Our target was an antitoxin VbhA domain-containing protein from Hyphomicrobiales, or possibly one domain of it.

Here is the target's sequence: MSATSRNTFTPAETAMFGRVFESGRVAGETEEQKEARASRIIANYMAGITDEVELVELSRRPLGR

And here is the 83-residue minibinder we started from: MKKLSKKERIKEQAEQAIKESKDDDVFFIAFQIIKQYFGNDEKEKEKFKLLRQILKLIKKSKDLSKEEKKKLFIKALDIILSQ

Here is the predicted structure of the unmutated complex.
Amino acid sequence: MSATSRNTFTPAETAMFGRVFESGRVAGETEEQKEARASRIIANYMAGITDEVELVELSRRPLGR
Amino acid sequence: MKKLSKKERIKEQAEQAIKESKDDDVFFIAFQIIKQYFGNDEKEKEKFKLLRQILKLIKKSKDLSKEEKKKLFIKALDIILSQ
Repeated sequence: MSATSRNTFTPAETAMFGRVFESGRVAGETEEQKEARASRIIANYMAGITDEVELVELSRRPLGR
Repeated sequence: MKKLSKKERIKEQAEQAIKESKDDDVFFIAFQIIKQYFGNDEKEKEKFKLLRQILKLIKKSKDLSKEEKKKLFIKALDIILSQ
């Protein structure tokens, strides 16, 4: 498992977060909604979800649903 | 052989992400990276709230270019995280 303790992300990981964020855009998102979606992307990734397609889909759902 | 605290490493990560981005949406990612570092620490929540407030002011500014906004956020991040 690659769920080791991390206190930084690599440039490749940061770029991936950006791609996931762009792919998951929804028309009419407020700034607050964009912020919450970015939070979900990183939280899901740190929970062990590394597949970009899954991250996009999960980012569109509130946690726990 | 460690010269950098975990806080300083997170600061460098956020600075790198901000410098490499082509648009303002990277601020959401950088902000969430910082939020991961501060977690649920009550004392650090004031720093997090202050940084969030500064980000809101920067994003609302009509007098700043995108590059000026990035530089200002990086400067604010450096000050707040170095305390």

The site on the target took in a loop from Asn7 to Phe9, a helical stretch from Pro11 to Glu22, the loop residue Arg25, and more helix from Glu31 to Met46. Every structure and binding effect here was computed rather than measured, so take each as a plausible guess. Each variant was compared with its parent, the best design up to that point.

## Variant 1: Gln13 and Arg52

We began with tyrosine in place of Gln13, in the binder's first helix, and alanine in place of Arg52, in its third. The starting design had no reliable placement on the target, so neither residue had contacts we could name. When we examined predicted binding, the result was a loss relative to the parent. The variant could not be placed either, leaving the loss unexplained.

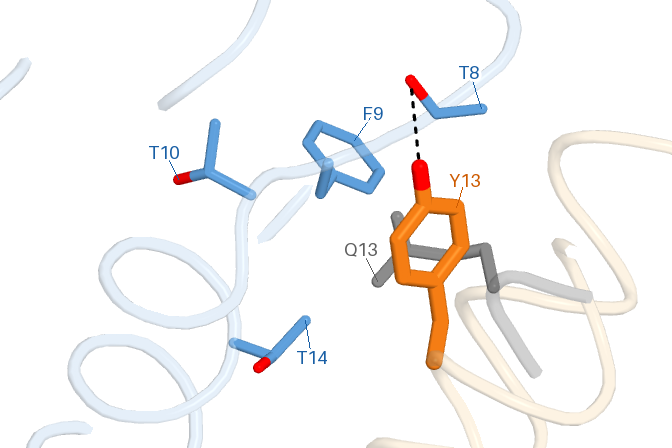
Tyrosine (orange) in place of Gln13 (gray), with target residues Thr8, Phe9, Thr10 and Thr14 in blue. Dashes in these pictures mark polar contacts in a single prediction; a bond that most other predictions lack is treated as absent in the text.

## Variant 2: Gln32

Next came alanine in place of Gln32, in the binder's second helix, again with no prior contacts to go on. Once this substitution was made, the modelled interaction was strengthened, and we had a new parent. The binder now took a definite position, with Ala32 against the target's Ala38 and Ile42. A methyl group probably suited that nonpolar patch better than a long, polar side chain.

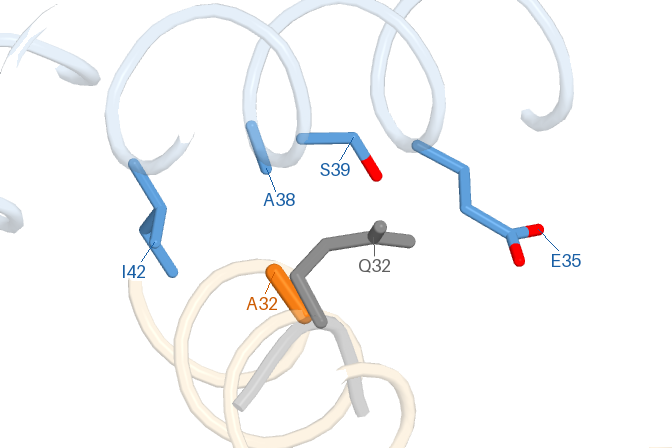
Alanine in place of Gln32, with target Glu35, Ala38, Ser39 and Ile42.

## Variant 3: Lys6 and Glu20

The first helix received leucine in place of Lys6, which had no consistent target contact, and arginine in place of Glu20, which grazed the target's Pro11, Thr14 and Ala15. The predicted interaction was essentially undisturbed, and the parent stayed. Leucine rested on target Asn7 and arginine on Pro11 and Ala15, apparently to little net benefit.

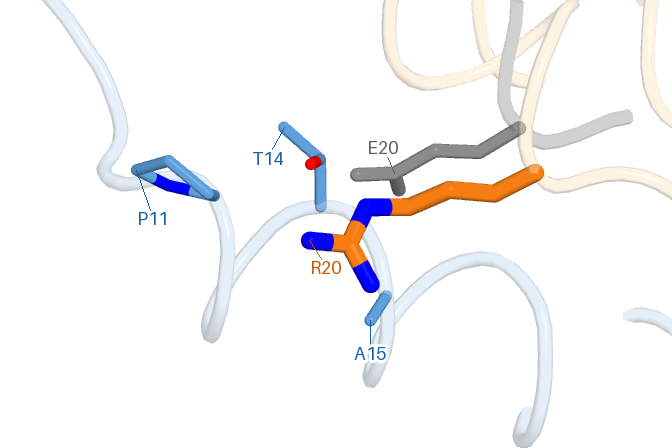
Arginine in place of Glu20, with target Pro11, Thr14 and Ala15.

## Variant 4: Arg52

Now consider aspartate in place of Arg52, which formed a salt bridge from the third helix to the target's Glu35. In computed binding, the result was rough parity with the parent, which we kept. The aspartate put a negative charge near Glu35 at little cost, suggesting that the bridge contributed little, as is common for charges exposed to water.

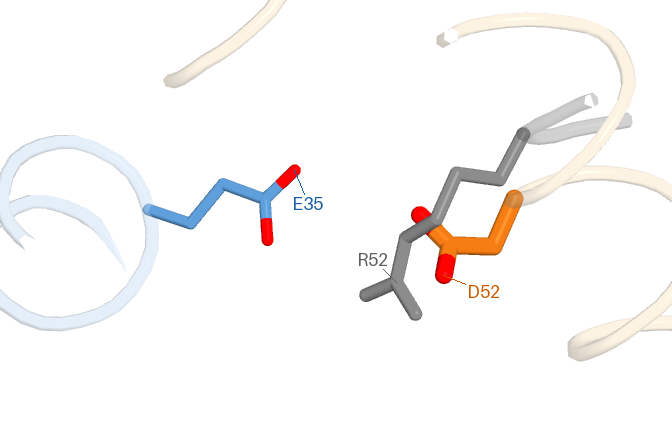
Aspartate in place of Arg52, with target Glu35.

## Variant 5: Asp25 and Ala32

This variant had glutamate in place of Asp25 and leucine in place of Ala32. The loop aspartate lay on the target's Phe21, near Glu22, and paired with Arg25; the alanine touched target Ala38 and Ile42. Once both were changed, the predicted interaction was severely undermined. The binder no longer had a dependable position. Leucine may have crowded a close fit, though the glutamate could also have contributed.

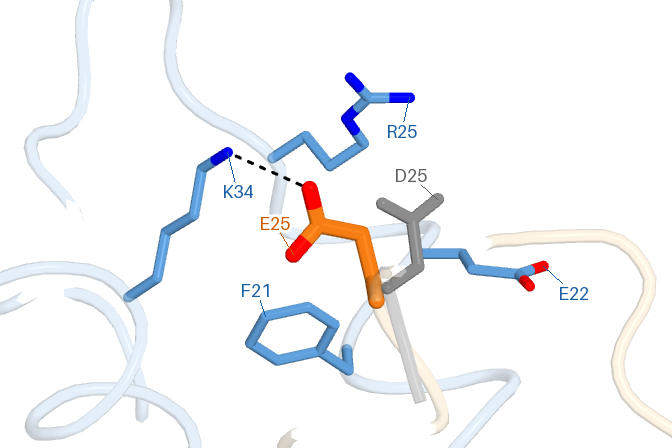
Glutamate in place of Asp25, with target Phe21, Glu22, Arg25 and Lys34.

## Variant 6: Arg9 and Ile29

Here we had valine in place of Arg9, which touched target Thr8, and aspartate in place of Ile29, which reached from the second helix to target Phe17, Phe21 and Ala38. Due to this pair, the modelled interaction was greatly weakened. No trustworthy arrangement emerged. Burying a charge among nonpolar side chains was a likely cost, but neither substitution was tested alone.

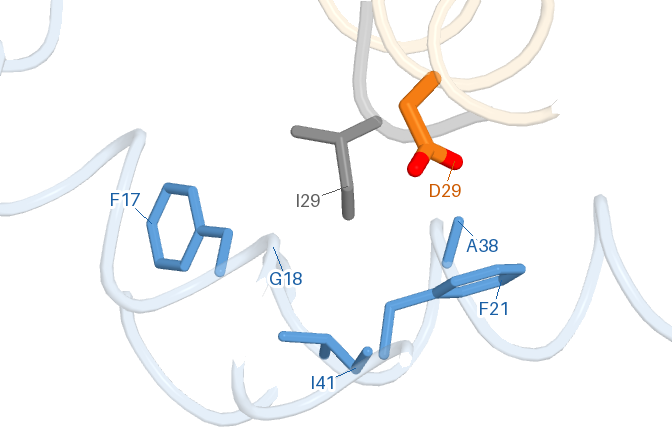
Aspartate in place of Ile29, overlaid on the parent's pose, with target Phe17, Gly18, Phe21, Ala38 and Ile41.

## Variant 7: Ala32

What about tryptophan in place of Ala32, the residue facing the target's Ala38 and Ile42? For predicted binding, the result was a loss relative to the parent. The binder's placement became uncertain, and this time a single substitution was responsible. The simplest reading was that the large ring had no room between the helices.

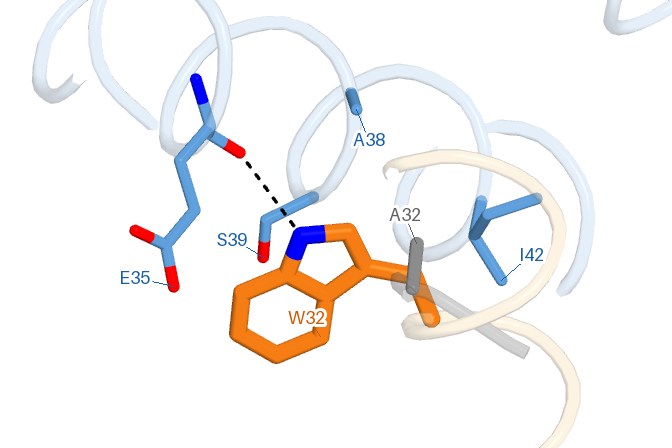
Tryptophan in place of Ala32, with target Glu35, Ala38, Ser39 and Ile42.

## Variant 8: Phe31 and Ala32

The second helix then took tyrosine in place of Phe31, which leaned on target Glu35, and leucine in place of Ala32, opposite target Ala38 and Ile42. Once these were made, the computed interaction was sharply undermined. Again there was no settled pose. Both variants with leucine here had fared badly, consistent with crowding, although neither isolated it.

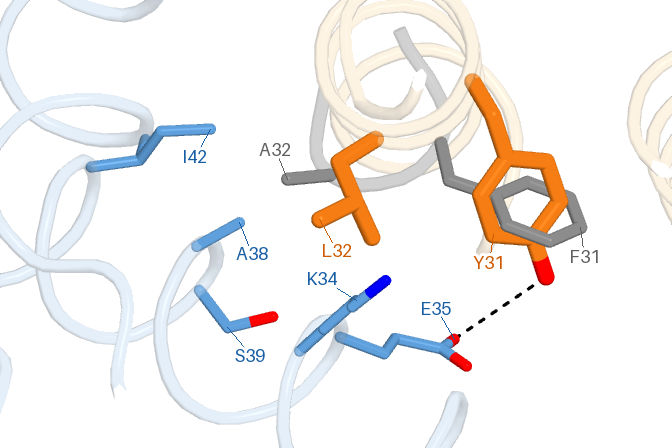
Leucine in place of Ala32 and tyrosine in place of Phe31, with target Lys34, Glu35, Ala38, Ser39 and Ile42.

## Variant 9: Gln13 and Ile33

Next were lysine in place of Gln13 and tyrosine in place of Ile33. The glutamine touched the target's Thr8 and Phe9 and hydrogen-bonded to the Phe9 backbone; the isoleucine, on the second helix, met target Phe9 and Ile42. Due to these substitutions, the predicted interaction was undermined. No contacts could be read reliably, and either the added charge or the bulkier ring might have been responsible.

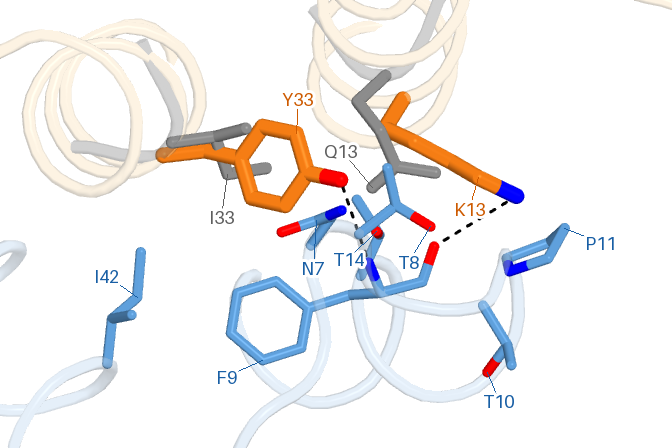
Lysine in place of Gln13 and tyrosine in place of Ile33, with target residues including Thr8, Phe9 and Ile42.

## Variant 10: Gln13 and Asp25

This variant carried glutamate in place of Gln13, beside target Thr8 and Phe9, and serine in place of Asp25, the partner of target Arg25. Modelled binding came out about level with the parent, which we retained. Glutamate kept the glutamine's contacts and added a hydrogen bond to Thr8. Serine touched target Phe21 and hydrogen-bonded to Glu22. The binder's Asp24 took over the Arg25 bridge, perhaps compensating, though it approached the like charge of Glu22, and binder Ile29 lost touch with target Ala38.

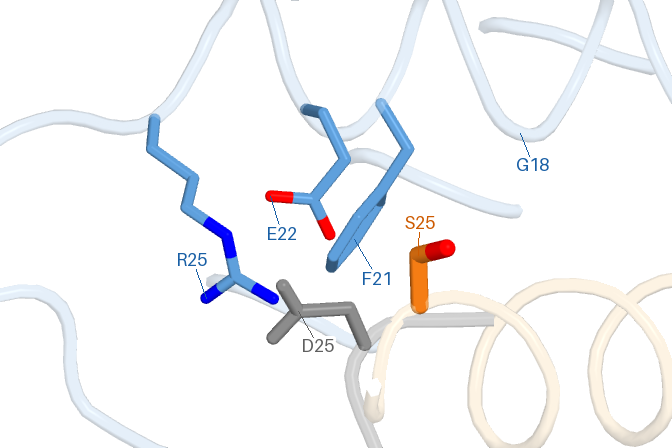
Serine in place of Asp25, with target Gly18, Phe21, Glu22 and Arg25.

## Variant 11: Ile29

Then came valine in place of Ile29, which lay against the target's Phe17, Phe21 and Ala38. Once it was made, the predicted interaction was largely preserved, and the parent stayed. Valine, one carbon smaller, reached both aromatic rings but not Ala38, so that contact seemed dispensable.

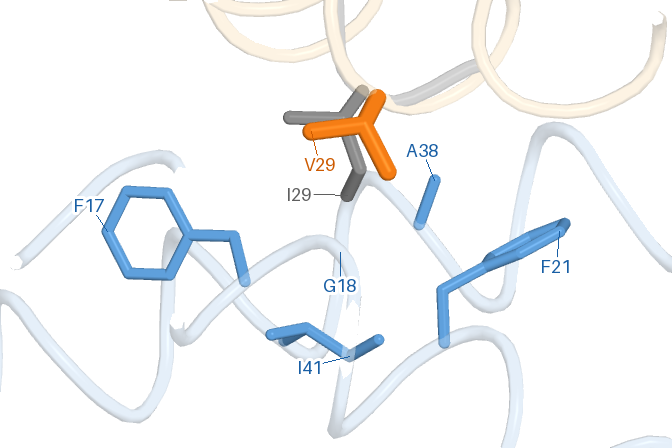
Valine in place of Ile29, with target Phe17, Gly18, Phe21, Ala38 and Ile41.

## Variant 12: Gln13 and Gln36

Two side chains were shortened: asparagine in place of Gln13, at target Thr8 and Phe9, and asparagine in place of Gln36, which met target Ile42 from the second helix. Due to the pair, the computed interaction was reinforced, and both were carried forward. Asn13 kept its contacts, including the hydrogen bond to the Phe9 backbone, while Asn36 touched target Met46 as well as Ile42. Shorter amides may have fitted with less flexibility to lose, but we could not divide the credit.

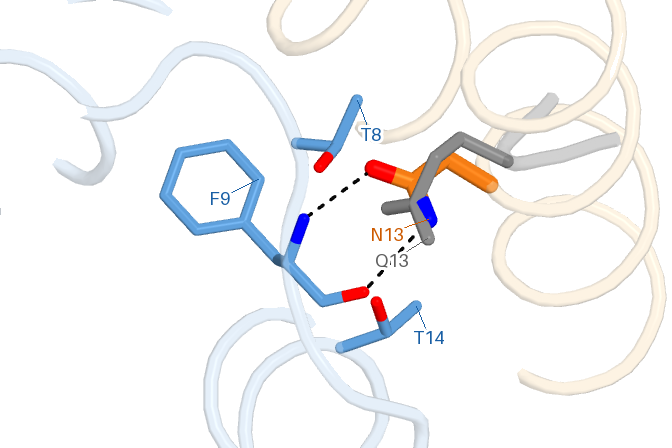
Asparagine in place of Gln13, with target Thr8, Phe9 and Thr14.

## Variant 13: Val26 and Ile29

Now take isoleucine in place of Val26, a loop residue without lasting target contact, and leucine in place of Ile29, on target Phe17, Phe21 and Ala38. When we examined predicted binding, the result was a large gain, and this variant became the parent.

Ile26 still made no regular contact, and Leu29 touched only Phe17. Elsewhere, binder Gln16 gained a hydrogen bond to the target's Pro11 backbone, the backbone of binder Lys22 bonded to target Glu22, and binder Ile33 reached Phe17, while Asn13 left target Thr8. The pair may have let the whole binder settle differently.

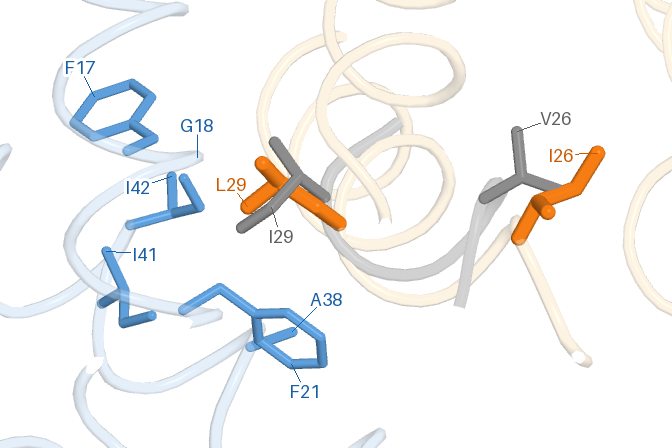
Leucine in place of Ile29 and isoleucine in place of Val26, with target residues including Phe17, Phe21 and Ala38.

## Variant 14: Ile10 and Phe28

Here we had serine in place of Ile10, which rested on target Thr8 from the first helix, and tyrosine in place of Phe28, which lay among target Phe21, Glu31, Lys34 and Glu35 from the second. Once both were made, the modelled interaction was badly undermined. Serine only brushed Thr8; tyrosine hydrogen-bonded to Glu31 but lost Phe21. Hydrogen bonds to target Asn7 and Pro11 also disappeared, and new contacts with target Ser39 and Ile42 evidently did not compensate.

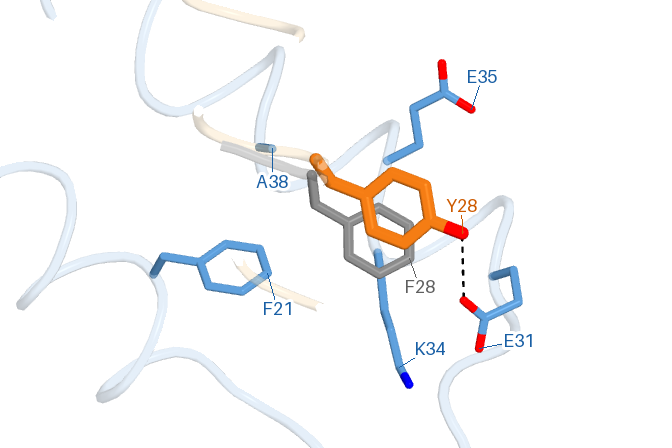
Tyrosine in place of Phe28, with target Phe21, Glu31, Lys34, Glu35 and Ala38.

## Variant 15: Phe28

We then saw tyrosine in place of Phe28 alone, at the ring touching target Phe21, Glu31, Lys34 and Glu35. Due to this substitution, the predicted interaction was weakened, though less than with the pair. Tyrosine kept the same neighbours, so the contacts did not explain the loss. Perhaps its hydroxyl shed water without finding a partner.

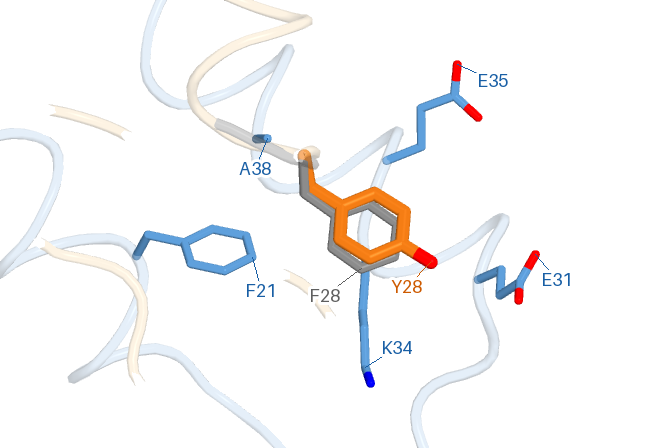
Tyrosine in place of Phe28, shown with target Phe21, Glu31, Lys34, Glu35 and Ala38.

## Variant 16: Ile10

The other half of that pair was serine in place of Ile10, the neighbour of target Thr8. In computed binding, the result was a large loss relative to the parent. Serine scarcely reached Thr8, binder Tyr37 lost it too, and binder Ile33 came away from target Phe17 and Ile42. Isoleucine's nonpolar bulk probably supported packing well beyond its own contact.

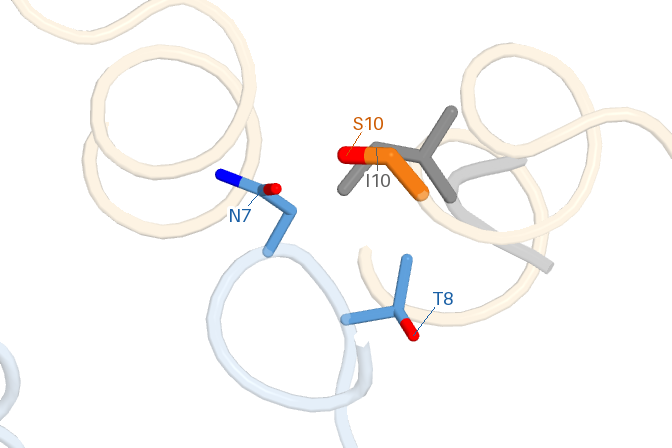
Serine in place of Ile10, with target Asn7 and Thr8.

## Variant 17: Ser21

This variant put aspartate in place of Ser21, a binder loop residue that just skimmed target Glu22. Once it was made, the predicted interaction was strongly undermined. Aspartate formed a salt bridge with target Arg25, but the first helix's contacts shifted. It gained some at target Thr8 and Thr14, while losing its hydrogen bonds to Asn7 and Pro11 and the contact between its Arg9 and Thr8. The new bridge may have drawn the binder out of a better fit.

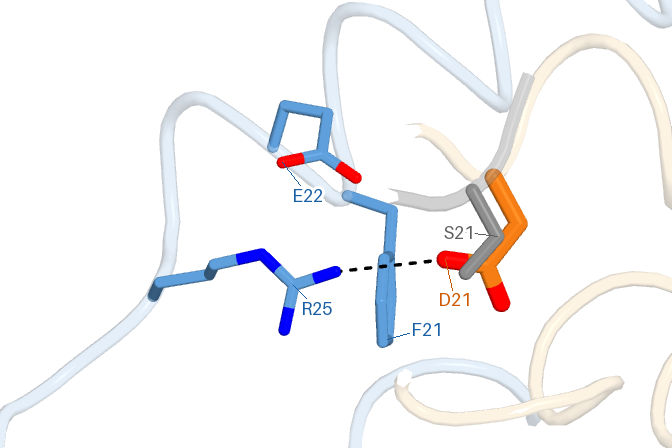
Aspartate in place of Ser21, with target Phe21, Glu22 and Arg25.

## What the predictions favored

The best design overall was variant 13, predicted to bind far better than the start, with a confidently modelled interface. It carried asparagine in place of both Gln13 and Gln36, isoleucine in place of Val26, leucine in place of Ile29 and alanine in place of Gln32.

Here is its sequence: MKKLSKKERIKENAEQAIKESKDDDIFFLAFAIIKNYFGNDEKEKEKFKLLRQILKLIKKSKDLSKEEKKKLFIKALDIILSQ

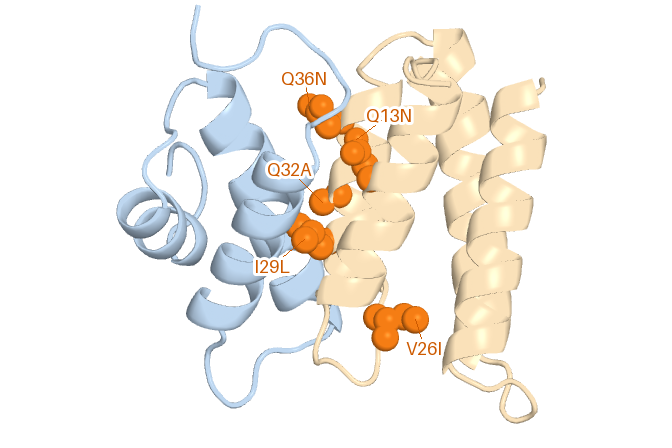
The final complex, with the target pale blue, the binder pale orange and side chains that differ from the start as orange spheres.

So what did this target want? The predictions favored a closely fitting, largely nonpolar face on the binder's second helix. That meant a small alanine at 32 against target Ala38, phenylalanine rather than tyrosine at 28 against target Phe21, and aliphatic residues at 29 and 33 over target Phe9, Phe17 and Ile42. Leucine at 29 did best, paired with isoleucine at 26.

On the first helix, they favored isoleucine at 10 beside target Thr8, and a side chain at 13 able to hydrogen-bond to the target's Phe9 backbone, with asparagines at 13 and 36 the best combination tried. Salt bridges were a poor guide: the one from binder position 52 was dispensable, and a new one from 21 came with a large loss.

The predictions argued against bulk at binder position 32, serine at 10, aspartate at 21 and, less certainly, a charge at 29. Above all, they favored side chains that let both helices sit snugly on the target at once.